Interviewer: The target is a phage tail assembly protein from Candidatus Hydrogenedentes.

Target sequence: MEQENHAAAAARADSGDRKTFTLDRPYRLATGVMLEQVTVRRAKVRDMKIAQARGNGTAEMELAMISICSDPPITPEDLDEMDFKDYLAIQGFFR

Starting minibinder: SRRSREFRRFEEAADAGAPEEELAEAIRAAARSGELKPKERAFLKFVAKYFPGEESRELRRLLDQ

Predicted starting complex, target first:
């Protein structure tokens, strides 16, 4: 029984707040790799400053922010191909 | 031109890991100051997008003034 996963993950989440999303619509990245799960961490203001420098407009800045906070990193171009409902779920983590 | 004092105070609070409530107050102070440069206002509006619903709308409204 892996009861420890729920409590232990919270107790051992020493790298900060993170969440893994399983995509309803897995898809292939530009590399050919199938993306089935996305892990993101909370954004820091520093990440948002970098995102602002990389994006032209709010939509592009948000893609850059998620790209920066994803582990492993997902390019903004690959994020742009994600199913919209999956994207909305991930976007909601940052609220 | 120099960065506004209230924008720098927001940055300082964020760098210190201030809680969301404190960051929201810093954004309100910056919005009311009348001192924000266009890029500073745009940045705070981007940040404000990620606050909880009603607060996000309030903060963005203040920044649009």
């Amino acid at each position: 029984m892996e009861q420890e996963n729920h409590a232990a993950a919270a107790a051992r989440a020493d790298s900060g707040d993170r969440k893994t999303f399983t995509l309803d619509r897995p898809y292939r990245l530009a590399t050919g790799v199938m993306l089935e799960q996305v892990t993101v961490r909370r954004a820091k203001v520093r990440d948002m400053k970098i995102a602002q420098a990389r994006g032209n407009g709010t939509a592009e800045m948000e893609l850059a922010m998620i790209s920066i906070c994803s582990d492993p990193p997902i390019t903004p171009e690959d994020l742009d191909e994600m199913d919209f409902k999956d994207y909305l779920a991930i976007q909601g983590f940052f609220r | 031109s120099r960065r506004s004092r209230e924008f720098r105070r927001f940055e300082e609070a964020a760098d210190a890991g201030a809680p969301e409530e404190e960051l929201a107050e810093a954004i309100r102070a910056a919005a009311r100051s009348g001192e924000l440069k266009p890029k500073e206002r745009a940045f705070l509006k981007f940040v404000a997008k990620y606050f909880p619903g009603e607060e996000s709308r309030e903060l963005r409204r203040l920044l649009d003034q």

Designer: Every structure and binding outcome here is a computed prediction, not a measurement.

Interviewer: What does the binder replacement Glu11→Val do to binding?

Designer: It greatly weakens predicted binding. Glu11, in helix 1, lies against target Lys49 and forms a salt bridge with it. Valine has no charge to offer, which may be why the variant finds no reliable pose. The starting design remains our baseline.

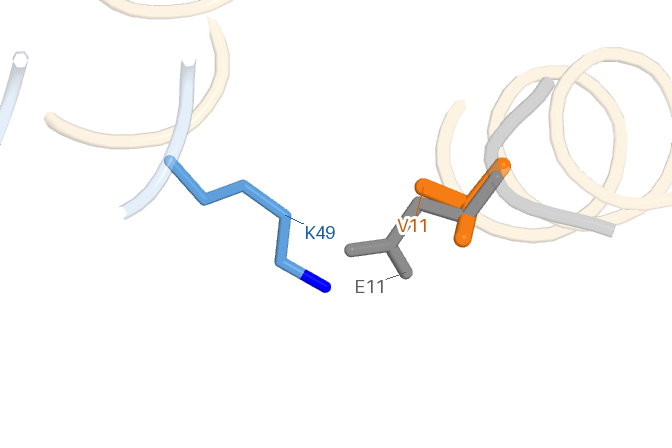
Glu11→Val beside target Lys49, with the old side chain gray, the new one orange and target residues blue. Here and below, any dashes link polar atoms that lie close in one sampled model; the text goes by what most predictions agree on, which may be fewer bonds.

Interviewer: Would Lys49→Leu, at the binder's own position 49, make binding worse or better?

Designer: Neither, by prediction, so lysine stays. This helix 3 position trades a salt bridge with target Glu62 for packing against target Thr58, while binder Tyr50 gains contact with target Arg95. The gains may offset the loss.

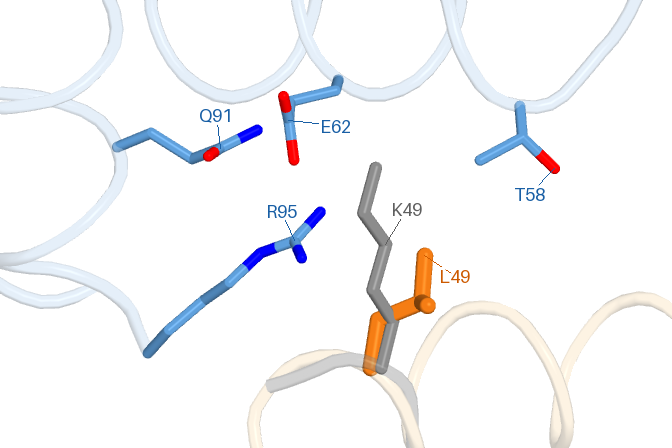
Lys49→Leu with target Thr58, Glu62, Gln91 and Arg95.

Interviewer: What does Phe46→Leu do to affinity?

Designer: It lowers predicted affinity sharply. From helix 3, the ring nestles among target Met48, Ala51, Met61, Glu62 and Met65. Flexible methionines mold well around aromatic rings, and the smaller leucine probably underfills that space. No convincing complex emerges.

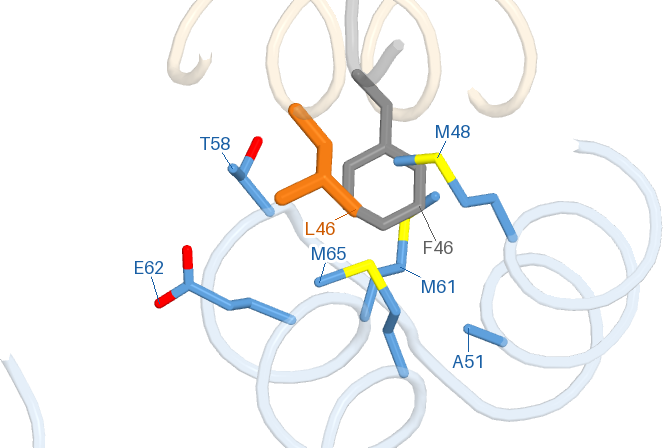
Phe46→Leu among target Met48, Ala51, Met61, Glu62 and Met65.

Interviewer: Does Phe46→Tyr make this a weaker binder?

Designer: Yes, far weaker in the model, with no settled placement. Tyrosine keeps the ring but adds a hydroxyl, which may be too bulky or too polar for the same methionine-lined pocket.

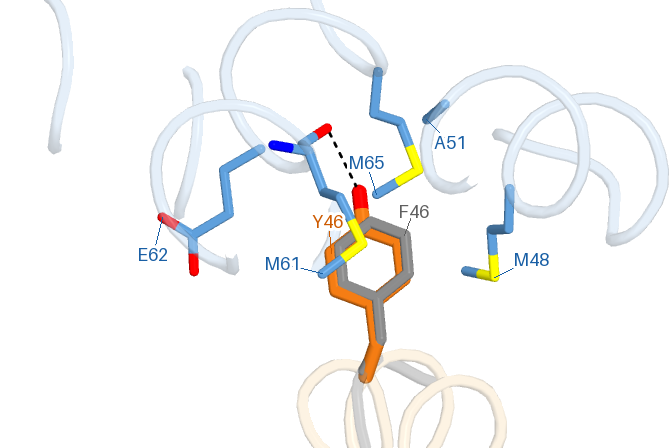
Phe46→Tyr among target Met48, Ala51, Met61, Glu62 and Met65.

Interviewer: How does Ala14→Leu affect binding?

Designer: It strengthens predicted binding and becomes the baseline. Both residues touch target Val45 from helix 1, but leucine plausibly covers it better. The pose also shifts: binder Asp15 takes over from Glu11 in pairing with target Lys49. Binder Lys39 and Ala42 now reach target Met61 and Gly57, respectively, while binder Phe43 leaves target Val45.

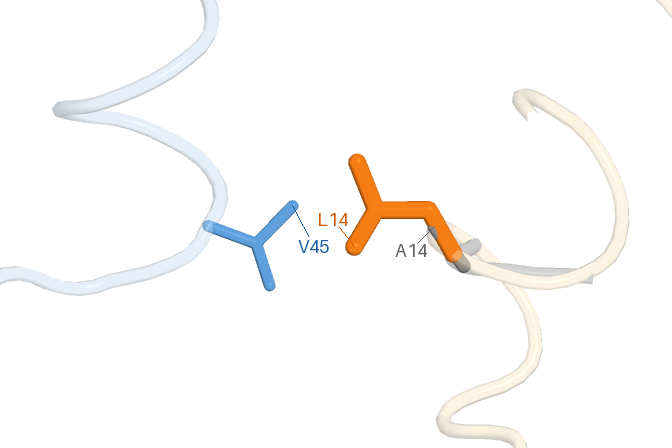
Ala14→Leu beside target Val45, with the old binder overlaid on the new pose.

Interviewer: Would Ala42→Val, Phe46→Gly and Tyr50→Arg together make binding worse or better?

Designer: Much worse, the prediction says, with no dependable pose. All three sit in helix 3. Ala42 touches target Gly57 and makes a backbone hydrogen bond to target Thr58. Phe46 fills the pocket, and Tyr50 meets target Met48, Met65, Phe94 and Arg95 while hydrogen bonding to Glu62. Losing both rings is probably costly, though this step cannot apportion blame.

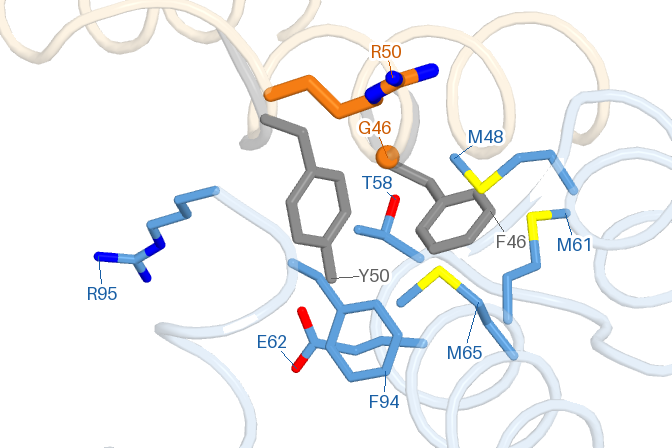
Tyr50→Arg and Phe46→Gly overlaid on the earlier pose, near target Met48, Met61, Met65 and Phe94.

Interviewer: What does Lys37→Thr do to affinity?

Designer: Nothing meaningful; predicted affinity holds steady. Neither residue makes lasting contact with the target from this loop, and the baseline keeps lysine.

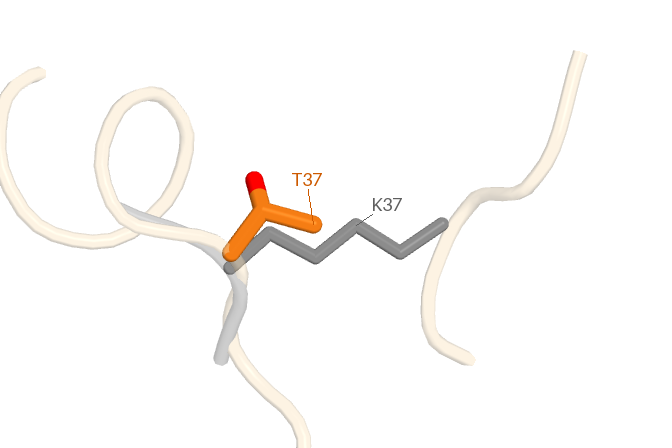
Lys37→Thr, with no target residue near enough to draw.

Interviewer: Do Lys39→His, Phe43→Leu and Phe46→Val make a weaker binder?

Designer: Yes, a much weaker one is predicted, and its placement is uncertain. In helix 3, Lys39 hydrogen bonds to the backbone of target Gln52 and touches Met61, while Phe43 rests on target Met48, Gln52 and Met61. Shortening these and Phe46 probably leaves gaps, but their effects aren't separated.

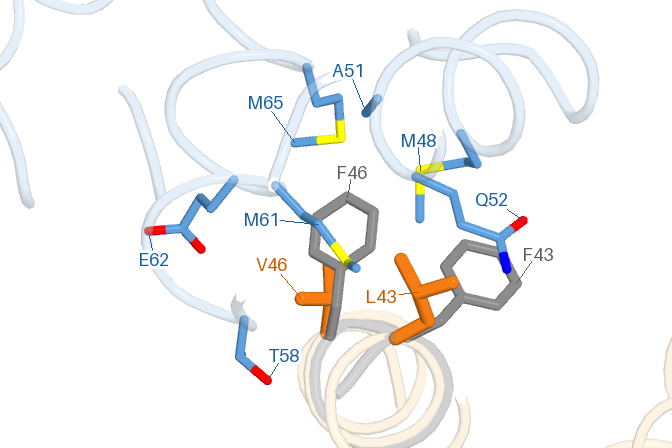
Phe46→Val and Phe43→Leu overlaid on the earlier pose, near target Met48, Gln52, Met61 and Met65.

Interviewer: What does binder Lys49→Arg do to binding?

Designer: It strengthens modelled binding and joins Leu14 in the baseline. Arginine keeps the salt bridge to target Glu62 and adds packing against target Thr58. Its longer reach may let it do both.

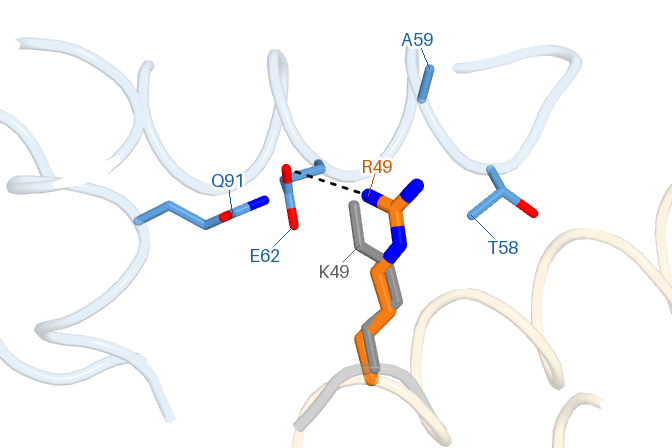
Lys49→Arg with target Thr58, Ala59, Glu62 and Gln91.

Interviewer: Would combining Phe43→Ser, Lys45→Thr and Arg49→Tyr be worse or better?

Designer: Far worse for predicted binding. Helix 3 gives up the Phe43 ring, the charge that pairs with target Glu62, and a lysine that only grazes target Thr58. No credible pose remains, and any of the three could contribute.

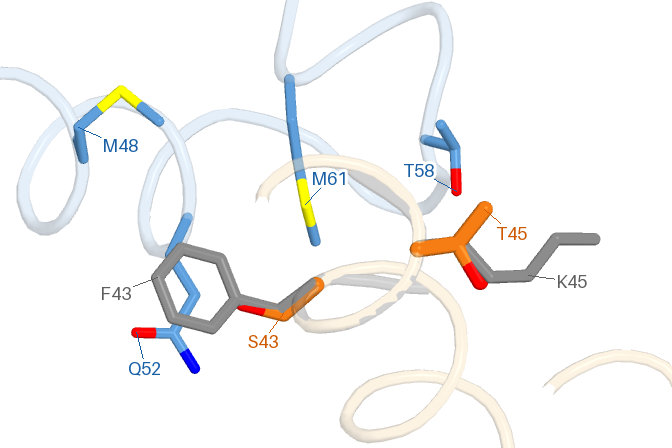
Phe43→Ser and Lys45→Thr overlaid on the earlier pose, near target Met48, Gln52, Thr58 and Met61.

Interviewer: What do Leu14→Tyr, Lys39→Arg and Phe46→Tyr do to affinity?

Designer: They lower computed affinity steeply, leaving no trustworthy complex. Larger groups replace Leu14 at target Val45 and Lys39 at the backbone of target Gln52 and Gly55. Phe46→Tyr is damaging alone in the starting design and might suffice here, so the other two remain hard to judge.

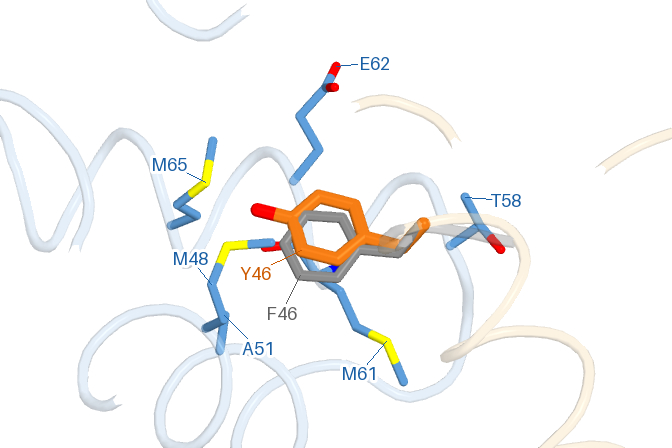
Phe46→Tyr overlaid on the earlier pose, among target Met48, Met61, Glu62 and Met65.

Interviewer: Does Gly17→Asp weaken the binder?

Designer: Yes, predicted binding is weaker. The loop glycine has no stable target contact, and aspartate just brushes target Val45. A charge beside that nonpolar residue, or a strained loop, could be responsible; the contacts don't settle it.

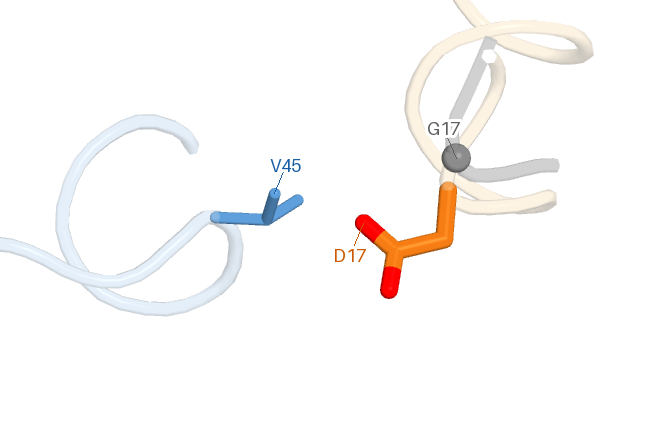
Gly17→Asp near target Val45.

Interviewer: What do Glu6→Ala, Arg49→Leu and Arg57→Glu do to binding?

Designer: They greatly strengthen predicted binding, and all three enter the baseline. Position 49 gives up its salt bridge and its contact with target Thr58, and leucine instead lies against target Glu62 and Arg95. Binder positions 6, in helix 1, and 57, in helix 4, have no persistent target contact before or after. This step alone can't assign the credit.

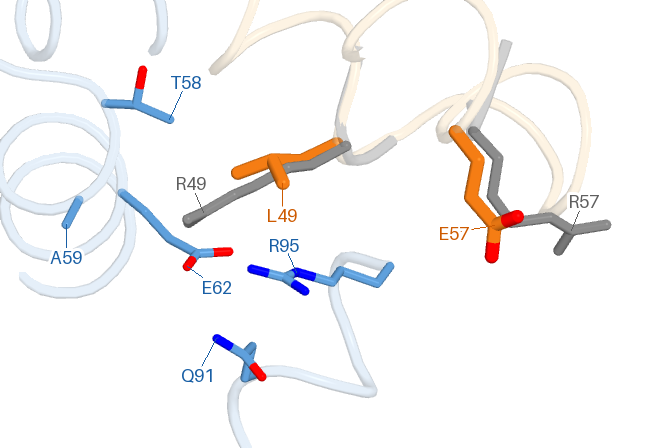
Arg49→Leu and Arg57→Glu with target Thr58, Glu62, Gln91 and Arg95.

Interviewer: Would Lys39→Met make binding worse or better?

Designer: Much worse in the model, with no reliable pose. Lysine lies along target Met61 and donates hydrogen bonds to the backbone of target Gln52 and Gly55, where a helix ends. Methionine could mimic the packing but cannot donate those bonds, suggesting that the charged tip matters.

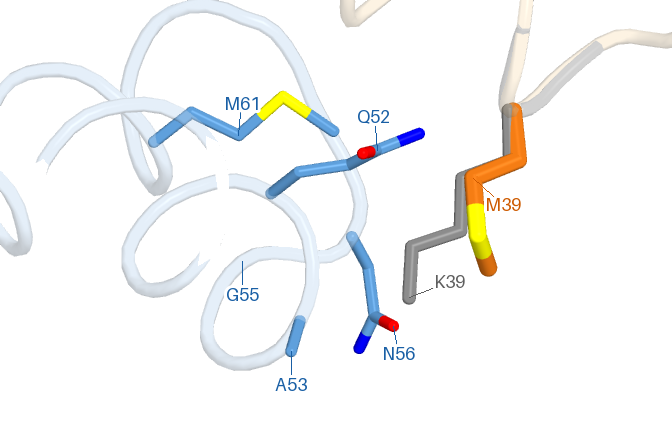
Lys39→Met overlaid on the earlier pose, near target Gln52, Gly55 and Met61.

Interviewer: How does Tyr50→Ser change affinity?

Designer: Expected affinity falls a long way, and the binder has no clear placement. Serine keeps a hydroxyl but is probably too short to reach target Glu62, and it has no ring to cover target Met48, Met65, Phe94 and Arg95.

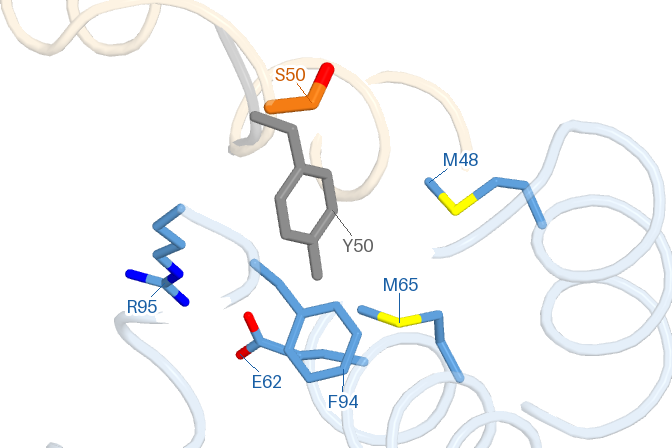
Tyr50→Ser overlaid on the earlier pose, near target Met48, Glu62, Met65, Phe94 and Arg95.

Interviewer: Do Pro19→Asp, Ala42→Ser and Tyr50→Phe make a weaker binder?

Designer: Yes, far weaker by prediction, without a convincing complex. Phenylalanine cannot make tyrosine's hydrogen bond to target Glu62. But serine also adds polarity beside target Gly57, and losing Pro19, which has no steady target contact, could loosen its loop. The missing hydroxyl is only one suspect.

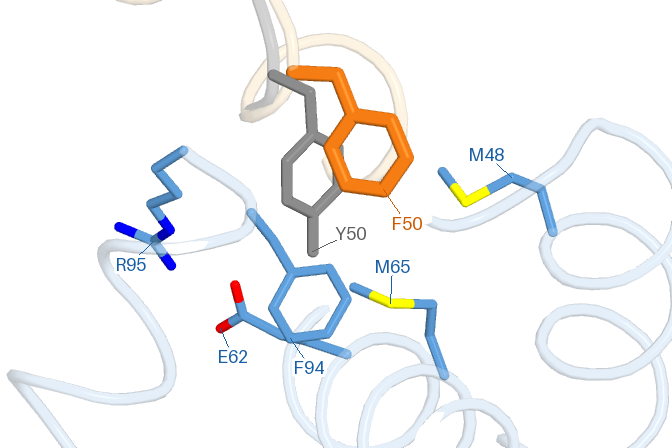
Tyr50→Phe overlaid on the earlier pose, near target Met48, Glu62, Met65, Phe94 and Arg95.

Interviewer: What does Lys39→Asn do to binding?

Designer: It severely weakens predicted binding and leaves the pose unresolved. Asparagine can donate hydrogen bonds, but it is short and neutral. Together with the methionine result, this suggests that engaging target Gln52 and Gly55 takes both length and a charged donor.

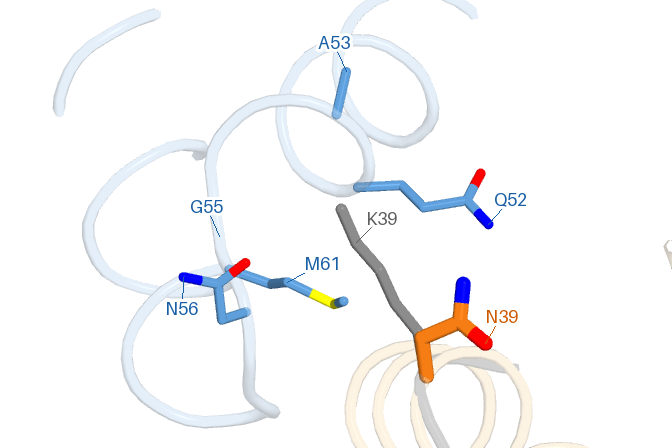
Lys39→Asn overlaid on the earlier pose, near target Gln52, Gly55 and Met61.

Interviewer: Would Leu49→Tyr make binding worse or better?

Designer: Far worse, as modelled, with no dependable placement. Leucine fits against target Glu62 and Arg95, where a broad, rigid ring may be harder to accommodate than leucine or the flexible lysine and arginine.

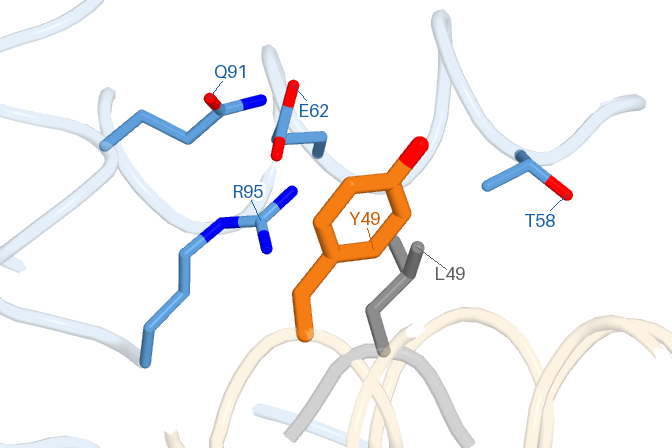
Leu49→Tyr with target Thr58, Glu62, Gln91 and Arg95.

Interviewer: What does Leu49→Arg do to affinity?

Designer: It lowers predicted affinity greatly, so leucine stays. Arginine regains target Thr58 and the salt bridge to target Glu62, but loses contact with target Arg95, whose charge may repel it. This isolates leucine's advantage when binder Ala6 and Glu57 are present. In earlier baselines leucine only ties with lysine while arginine beats lysine, so the preference seems to depend on the rest of the binder.

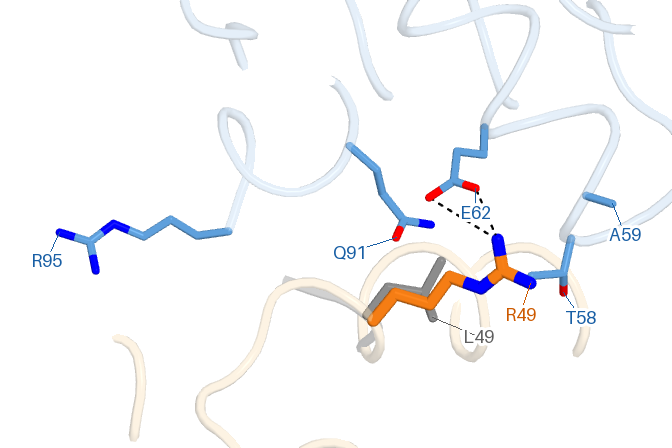
Leu49→Arg with target Thr58, Glu62, Gln91 and Arg95.

Interviewer: Which design comes out best overall?

Designer: The one carrying Glu6→Ala, Ala14→Leu, Lys49→Leu and Arg57→Glu. It is predicted to bind far better than the start, with a confidently modelled interface.

Final sequence: SRRSRAFRRFEEALDAGAPEEELAEAIRAAARSGELKPKERAFLKFVALYFPGEESEELRRLLDQ

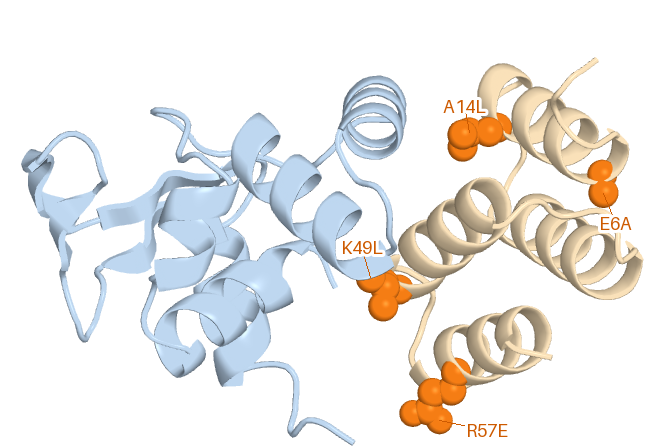
The whole final complex, with the target pale blue, the binder pale orange and side chains that differ from the start as orange spheres.

Interviewer: What does this target want from a binder?

Designer: The predictions favor a helix that lays aromatic rings across target Met48, Met61 and Met65. Binder position 46 prefers phenylalanine to either leucine or tyrosine. Position 50 favors tyrosine, which packs broadly and hydrogen bonds to target Glu62. Binder Phe43 and the small Ala42 extend that face, though their importance is less certain because they change only in combinations.

Around this core, the predictions favor lysine at binder position 39 for the backbone of target Gln52 and Gly55, leucine at 14 for target Val45, and an acidic partner for target Lys49, finally supplied by binder Asp15. Leucine suits binder position 49 alongside Ala6 and Glu57, whose own contributions are unknown. The predictions argue against shrinking the binder's interface rings, neutralizing Lys39, putting aspartate at 17, or placing tyrosine or arginine at 49 in the final design.